The target is precorrin-2 dehydrogenase from Eubacteriales.

Target sequence: MGEKRMSRQFPIFLDISNKKIYVYGAGKIASRRVMTLLDFSPCLTVVAPQASPKIMEASEAGMLRWVCEKYEAGTVPEDAFMVLAATDDNAVNEAVWRECKGKRIPVNVCSDRSLCDFQFPGIAIKDDVVIGINAGGADHRLAREWTDRIRKEVEKDGYDDQAEKAQNDSKAQKNGPGDQDG

Starting minibinder sequence: MGPFRRFFVQMFKIIYRIAQNPGYQKEGEEALGKIIKKLKKEGKGLDPKYQKEWKVAYEAALVFYKKVKKGETEDLIKIFRKYFDKYQELAK

Here is the predicted structure of the unmutated complex.
């Protein structure tokens, strides 16, 4: 079944440093988004009854707070700056969305683009430059492909970084960084 | 949260990836070297009120670099937590 294409979305850069951000879920998608968010220094809380090793270690390291609980209706903090509903249960994601709407909190729902107040972009960072990539929200492969392509491109423009990597690649294999969700 | 938190995030990602993939150790060492260079640059002309925060970040990067270079990678998360707790206390 084909999805109806959305209007082109205008990108905005927000200062989320020290903002209270809540992520419901700690699976693969949630973990990728959490790692992306960390680069922007929010006050990050992850709510999930189980978490990936990456989330558990980030919490152990003090980089975020993990609340080891299932979502319960009414518990989204009123002062949340934004929320990601990123569980593997669509009914939970929709319940989080409904609570956020009632509290006027911006929410992204990973399982249903039509419920999102904002899209979570693919991110490439080089020094002070931040590039956000969005492929209309309908095509996860296209967003991921462009994000990977752009990340590789910004590594090329760091000539000393690329020269060092080329010089050192004769000693070890490289693996790409993890994907960022679009 | 202080001006050097982003370096701790970068260092965390590097040491976590080394723990998951021993083949990343050399690339991780190089990435830590780049962090050290950037921290040296940001330390020049730094507002004195951030000097202590900068020093904690710089020392952490040096410790990680040295340990990764020696292949001593088993306690890096614990060491990270120690330096990051110190940094956060200073950045309050």
């Amino acid at each position: 079944m084909g999805e109806k294409r959305m209007s082109r979305q205008f990108p905005i850069f927000l200062d989320i440093s020290n903002k209270k951000i809540y992520v419901y879920g700690a699976g693969k998608i949630a973990s990728r988004r959490v790692m992306t968010l960390l680069d922007f220094s929010p006050c990050l809380t992850v709510v999930a009854p189980q978490a990936s090793p990456k989330i558990m270690e980030a919490s152990e390291a003090g980089m975020l707070r993990w609340v080891c609980e299932k979502y319960e209706a009414g518990t989204v903090p009123e002062d949340a700056f934004m929320v990601l509903a990123a569980t593997d249960d669509n009914a939970v994601n929709e319940a989080v969305w409904r609570e956020c709407k009632g509290k006027r909190i911006p929410v992204n729902v990973c399982s249903d683009r039509s419920l999102c107040d904002f899209q979570f972009p693919g991110i490439a960072i080089k020094d002070d430059v931040v590039i956000g990539i969005n492929a209309g929200g309908a095509d996860h492969r296209l967003a991921r492909e462009w994000t990977d392509r752009i990340r590789k491109e910004v590594e090329k423009d760091g000539y000393d970084d690329q020269a060092e990597k080329a010089q050192n690649d004769s000693k070890a294999q490289k693996n790409g960084p993890g994907d960022q969700d679009g | 949260m202080g001006p050097f938190r982003r370096f701790f995030v970068q260092m965390f990602k590097i040491i976590y990836r080394i723990a998951q993939n021993p083949g990343y150790q050399k690339e991780g060492e190089e990435a830590l070297g780049k962090i050290i260079k950037k921290l040296k640059k940001e330390g020049k002309g730094l507002d004195p009120k951030y000097q202590k925060e900068w020093k904690v970040a710089y020392e952490a990067a040096l410790v990680f670099y040295k340990k990764v270079k020696k292949g001593e990678t088993e306690d890096l998360i614990k060491i990270f937590r120690k330096y990051f707790d110190k940094y956060q206390e200073l950045a309050k």

All structures and effects on binding described here are computed predictions, untested by experiment.

## Mutant 1

Binder Y16 lies against target P53, K54 and E57 and hydrogen-bonds to the K54 backbone, while binder Q88 grazes target G62. What does Y16F+Q88K do?

Result: The mutant scores above the starting design and becomes the working design. F16 keeps the same neighbors without the hydrogen bond, and K88 bonds to the G62 backbone. The ring apparently suffices at position 16, though either edit could supply the gain.

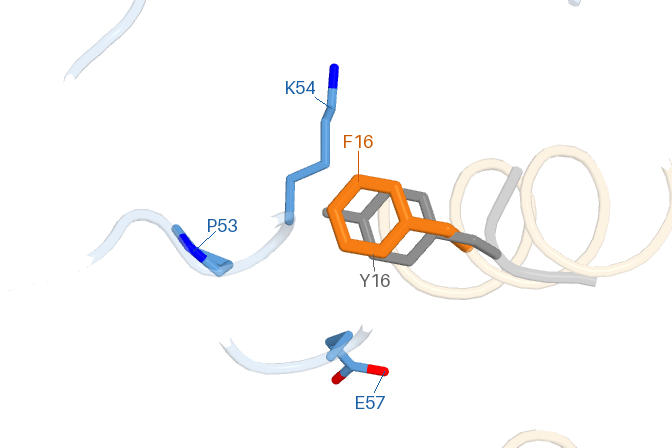
Y16F is shown with the old side chain in gray, the new one in orange and target P53, K54 and E57 in blue. These views use one predicted model apiece and draw its polar contacts as dashes; the text follows the consensus of the predictions, so the two can differ.

## Mutant 2

Binder F12 nestles among target M35, E57, A58, A61 and M63, whereas binder E30 has no stable contact. How does F12Y+E30Q fare?

Result: It scores far below the working design. The binder shifts, and Y12 hydrogen-bonds to the A58 backbone but loses M35 and E57. This largely nonpolar patch probably accommodates a hydroxyl poorly.

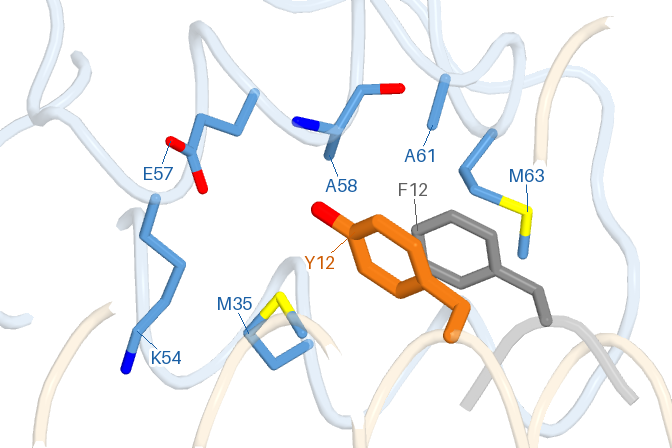
F12Y is shown with target M35, K54, E57, A58, A61 and M63.

## Mutant 3

On binder helix 2, K34 has no lasting target contact and K38 forms a salt bridge with target D127. What follows from K34L+K38N?

Result: The predicted effect is neutral, and the working design stays. In a shifted pose, L34 brushes target Q162 and the salt bridge disappears, suggesting that it contributes little.

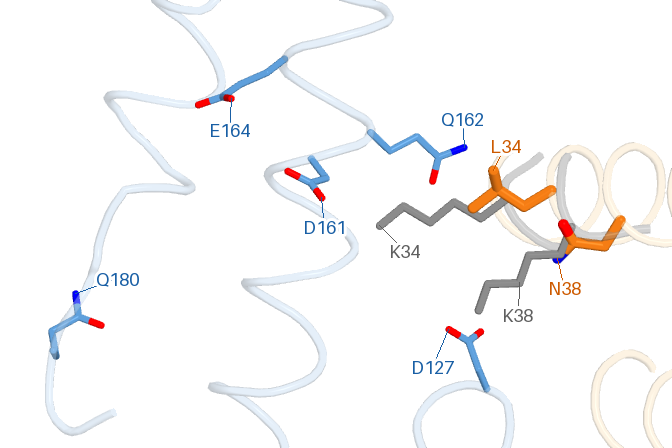
K34L+K38N appears with target D127, D161, Q162, E164 and Q180.

## Mutant 4

Binder F16 rests on target P53, K54 and E57, and F84, on binder helix 4, covers target G62 and M63. How does F16W+F84V compare?

Result: This mutant is predicted to bind far worse than the working design. The pose changes, W16 loses P53, and V84 only skims target A61, G62 and M63. Tryptophan may be too bulky for its site, and valine too short to replace a ring.

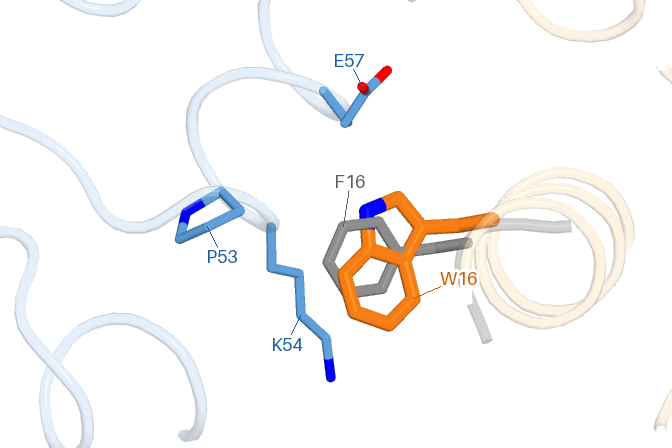
F16W is drawn beside target P53, K54 and E57.

## Mutant 5

Binder V9 touches target L38, D39 and M63. Binder R81 hydrogen-bonds to the backbone of target E60 and lies along A61 and G62. What is the effect of V9L+R81K?

Result: The predicted effect is negative. L9 keeps valine's partners, but K81 retains only A61, which binder I77 no longer touches. Lysine preserves the charge, so arginine's reach and hydrogen bonding may be what matters.

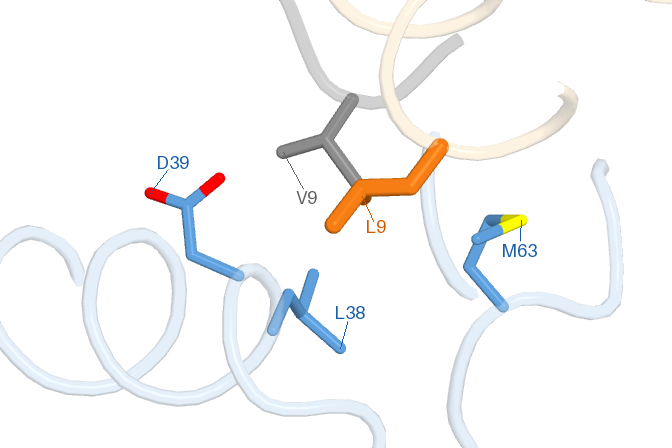
V9L is shown with target L38, D39 and M63.

## Mutant 6

Binder F12 and F80 both meet target A61 and M63, with F12 also reaching M35, E57 and A58. What happens with F12Q+F80V?

Result: By the score, it is far inferior to the working design. The binder cannot be placed reliably, so its contacts are unknown. Removing both rings plausibly dismantles the hydrophobic center of the interface.

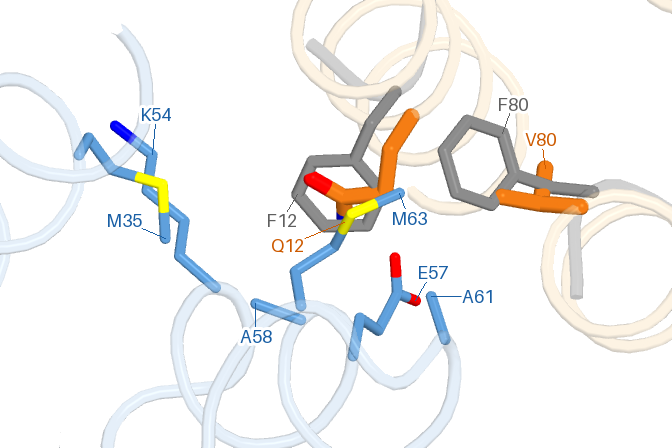
F12Q+F80V appears with target M35, K54, E57, A58, A61 and M63.

## Mutant 7

Binder K13 lies against target M35, bonds to its backbone and forms a salt bridge with target D39. Binder R17 has no regular partner on the target. Does K13F+R17K change the prediction?

Result: It scores about level with the working design and is not kept. F13 contacts M35, which binder F12 loses as the pose shifts, and K17 stays free. Nonpolar contact may compensate for the missing polar bonds.

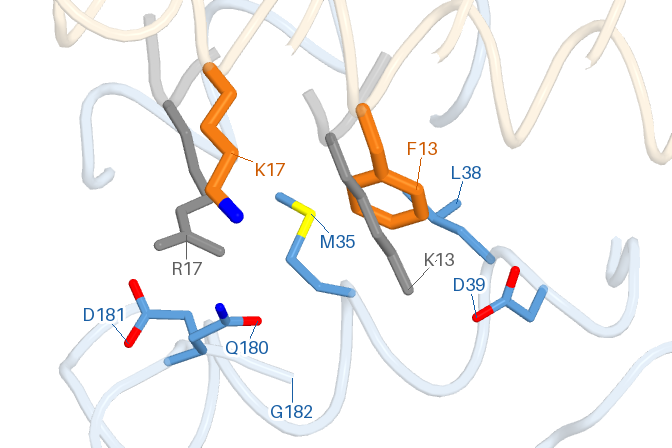
K13F+R17K is drawn with target residues including M35, L38 and D39.

## Mutant 8

Binder K37 forms a salt bridge with target E164, while binder R81 engages target A61, G62 and the E60 backbone. Where does K37S+R81N land?

Result: It scores below the working design. S37 grazes target A166, and N81 keeps only A61. In the altered pose, binder R5 and K88 gain hydrogen bonds to the backbones of target M63 and A61, respectively, but R5 loses target S41 and binder F12 loses A61. Asparagine is probably too short to reach E60.

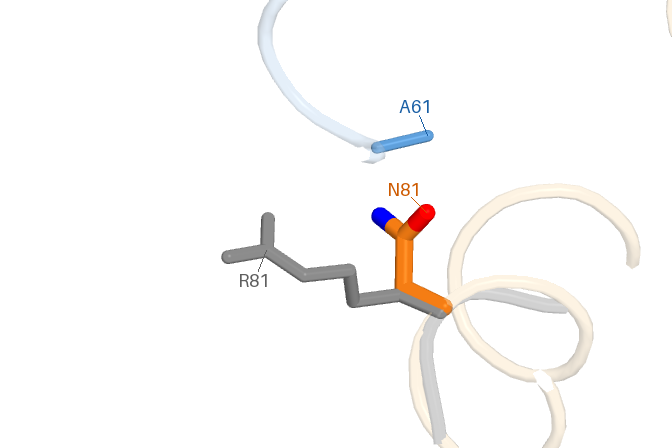
R81N is shown near target A61, with the old binder laid onto the new pose.

## Mutant 9

Binder F12 occupies the patch around target A58, A61 and M63, and its neighbor K13 holds target M35 and D39. What comes of F12R+K13M?

Result: The predicted effect is strongly negative, and no dependable pose emerges. Since mutant 7 tolerates losing K13, the likelier cause is arginine's charge in a mostly nonpolar site.

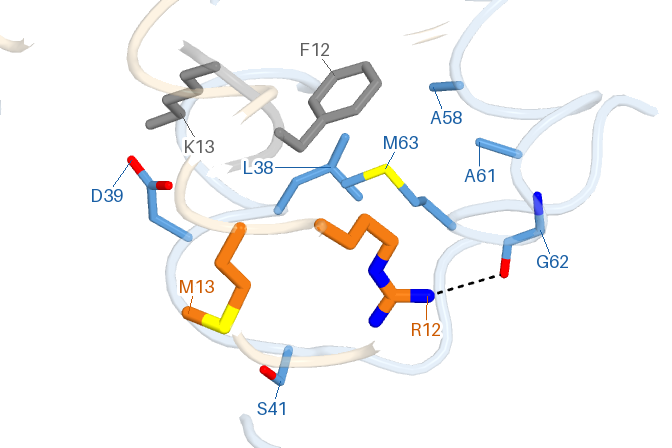
F12R+K13M appears with target residues including D39, A58, A61 and M63.

## Mutant 10

On binder helix 2, E27 makes no persistent target contact and K37 pairs with target E164. How does E27H+K37Q score?

Result: It roughly ties with the working design, which is retained. The pose moves, and neither new residue holds the target. This salt bridge also seems dispensable.

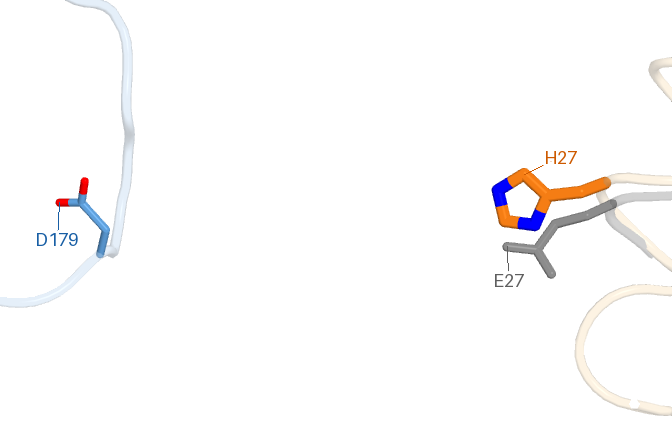
E27H is drawn with target D179.

## Mutant 11

Binder F16 contacts target P53, K54 and E57, and binder I77 sits against target E60 and A61. What does F16W+I77Y do?

Result: The mutant is inferior to the working design by the score. With the binder repositioned, W16 touches only K54 and Y77 only E57, although binder R81 gains packing against E60. Both tryptophan mutants lose P53, hinting at a poor fit, but neither tests F16W alone.

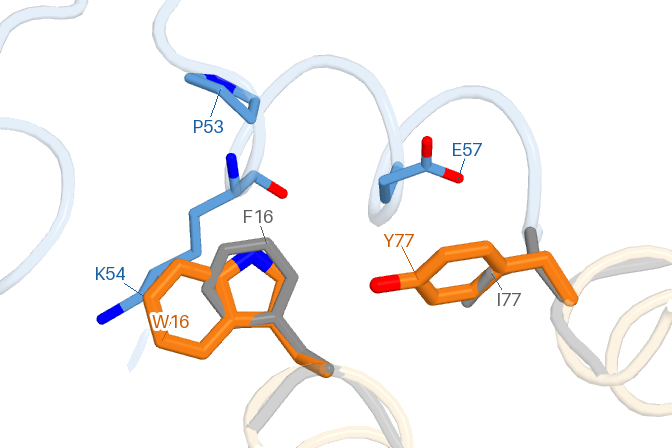
F16W+I77Y is shown with target P53, K54 and E57, the old binder overlaid on the new pose.

## Mutant 12

Binder V9 meets target L38, D39 and M63, while binder F84 lies over target G62 and M63. How does V9F+F84N fare?

Result: It is predicted to bind much worse than the working design. The pose shifts, F9 loses D39, and N84 trades the ring's packing for a hydrogen bond to the G62 backbone. Crowding at position 9, lost hydrophobic surface at 84, or both could be responsible.

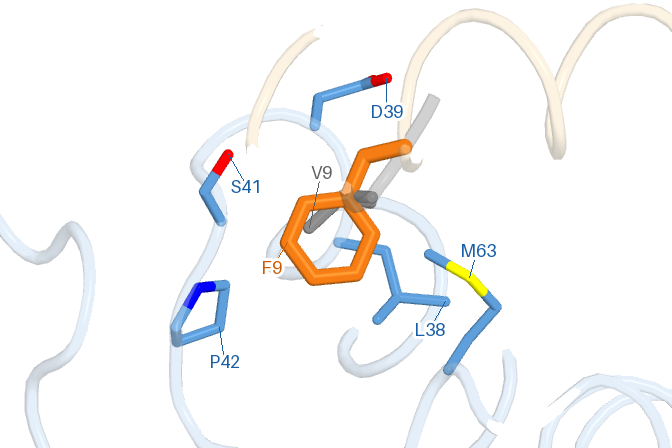
V9F appears with target L38, D39, S41, P42 and M63.

## Mutant 13

R5, early in binder helix 1, touches target S41, and K66, on binder helix 3, has no stable target contact. What is the effect of R5Y+K66E?

Result: The mutant scores far above the working design and replaces it. In an adjusted pose, Y5 keeps S41, rests against target L38 and hydrogen-bonds to its backbone, while E66 stays unengaged. Tyrosine's combination of ring and hydroxyl plausibly suits this spot, though the edits are not tested separately.

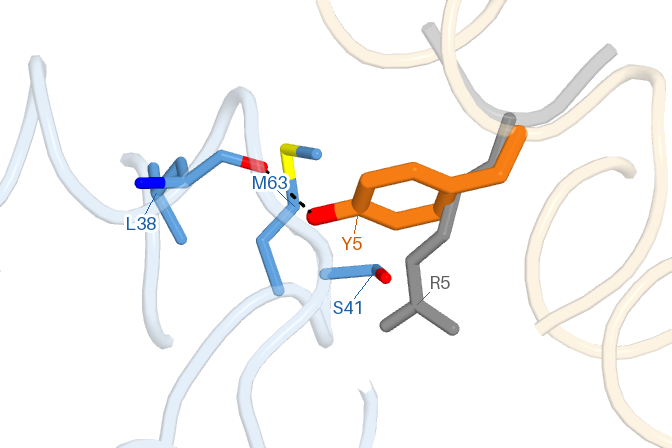
R5Y is drawn beside target L38, S41 and M63.

## Mutant 14

Binder K37 now lacks a lasting target contact, while binder R81 still holds target A61, G62 and the E60 backbone. What follows from K37Q+R81N?

Result: The predicted effect is strongly negative. N81 keeps only A61, the pose shifts, and binder Y5 and F12 lose target L38 and A61, respectively. Binder K13 gains a backbone hydrogen bond to target M35, and binder F84 and K88 pick up A61. R81 may steady the orientation that Y5 needs.

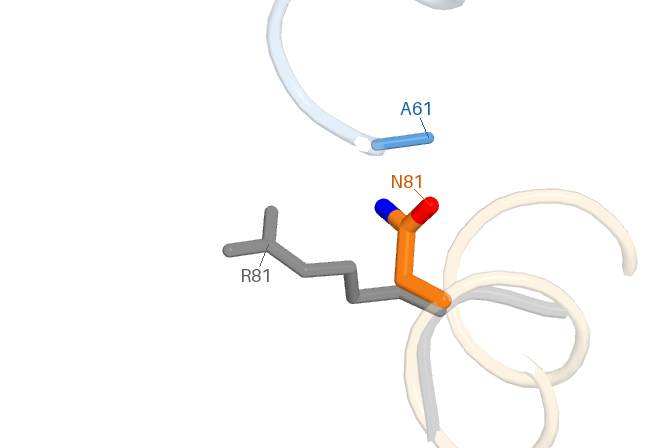
R81N appears beside target A61, with the old binder superimposed on the new pose.

## Mutant 15

A19 and Q20, late in binder helix 1, make no consistent contact with the target. How does A19K+Q20M compare?

Result: It is superior by the score and becomes the working design. K19 leans on target E57 and forms a salt bridge with it, while M20 meets target P53. Together they likely extend the interface with complementary charge and nonpolar contact.

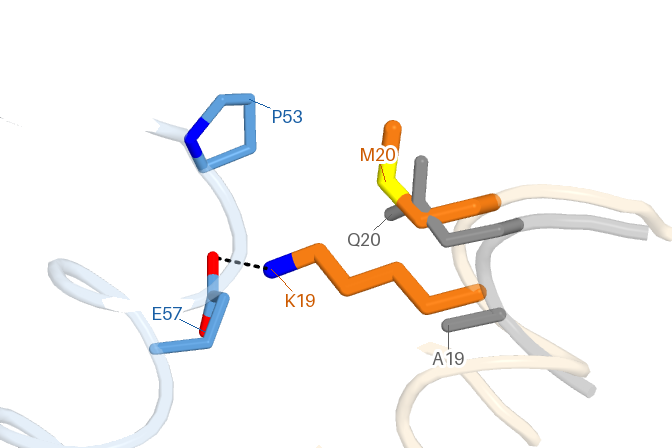
A19K+Q20M is shown with target P53 and E57.

## The final design

The best design overall carries R5Y+Y16F+A19K+Q20M+K66E+Q88K and is predicted to bind far better than the start, with a confidently modeled interface.

Final sequence: MGPFYRFFVQMFKIIFRIKMNPGYQKEGEEALGKIIKKLKKEGKGLDPKYQKEWKVAYEAALVFYEKVKKGETEDLIKIFRKYFDKYKELAK

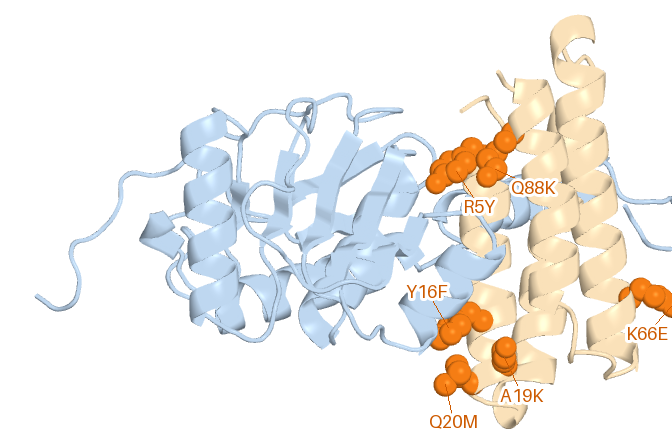
The final complex is shown with the target in pale blue, the binder in pale orange and side chains that differ from the start as orange spheres.

## What this target wants

The predictions favor a hydrophobic center built from binder helices 1 and 4, with phenylalanines at 12, 80 and 84 around target A61, G62 and M63. Beside them, the favored binder keeps compact V9 and I77 and lays F16 over target P53, K54 and E57.

At the rim, the predictions favor side chains that donate hydrogen bonds to the target backbone: binder Y5 to L38, R81 to E60 and K88 to G62. They also favor a positive charge at binder position 19 facing target E57, together with a nonpolar side chain at 20 facing target P53. Salt bridges from binder K13, K37 and K38 appear optional.

Because the edits come in pairs, preferences at single positions are inferences. With that caution, the predictions argue against polar or charged groups at binder position 12, smaller replacements for F80, R81 or F84, and added bulk at 9, 16 or 77.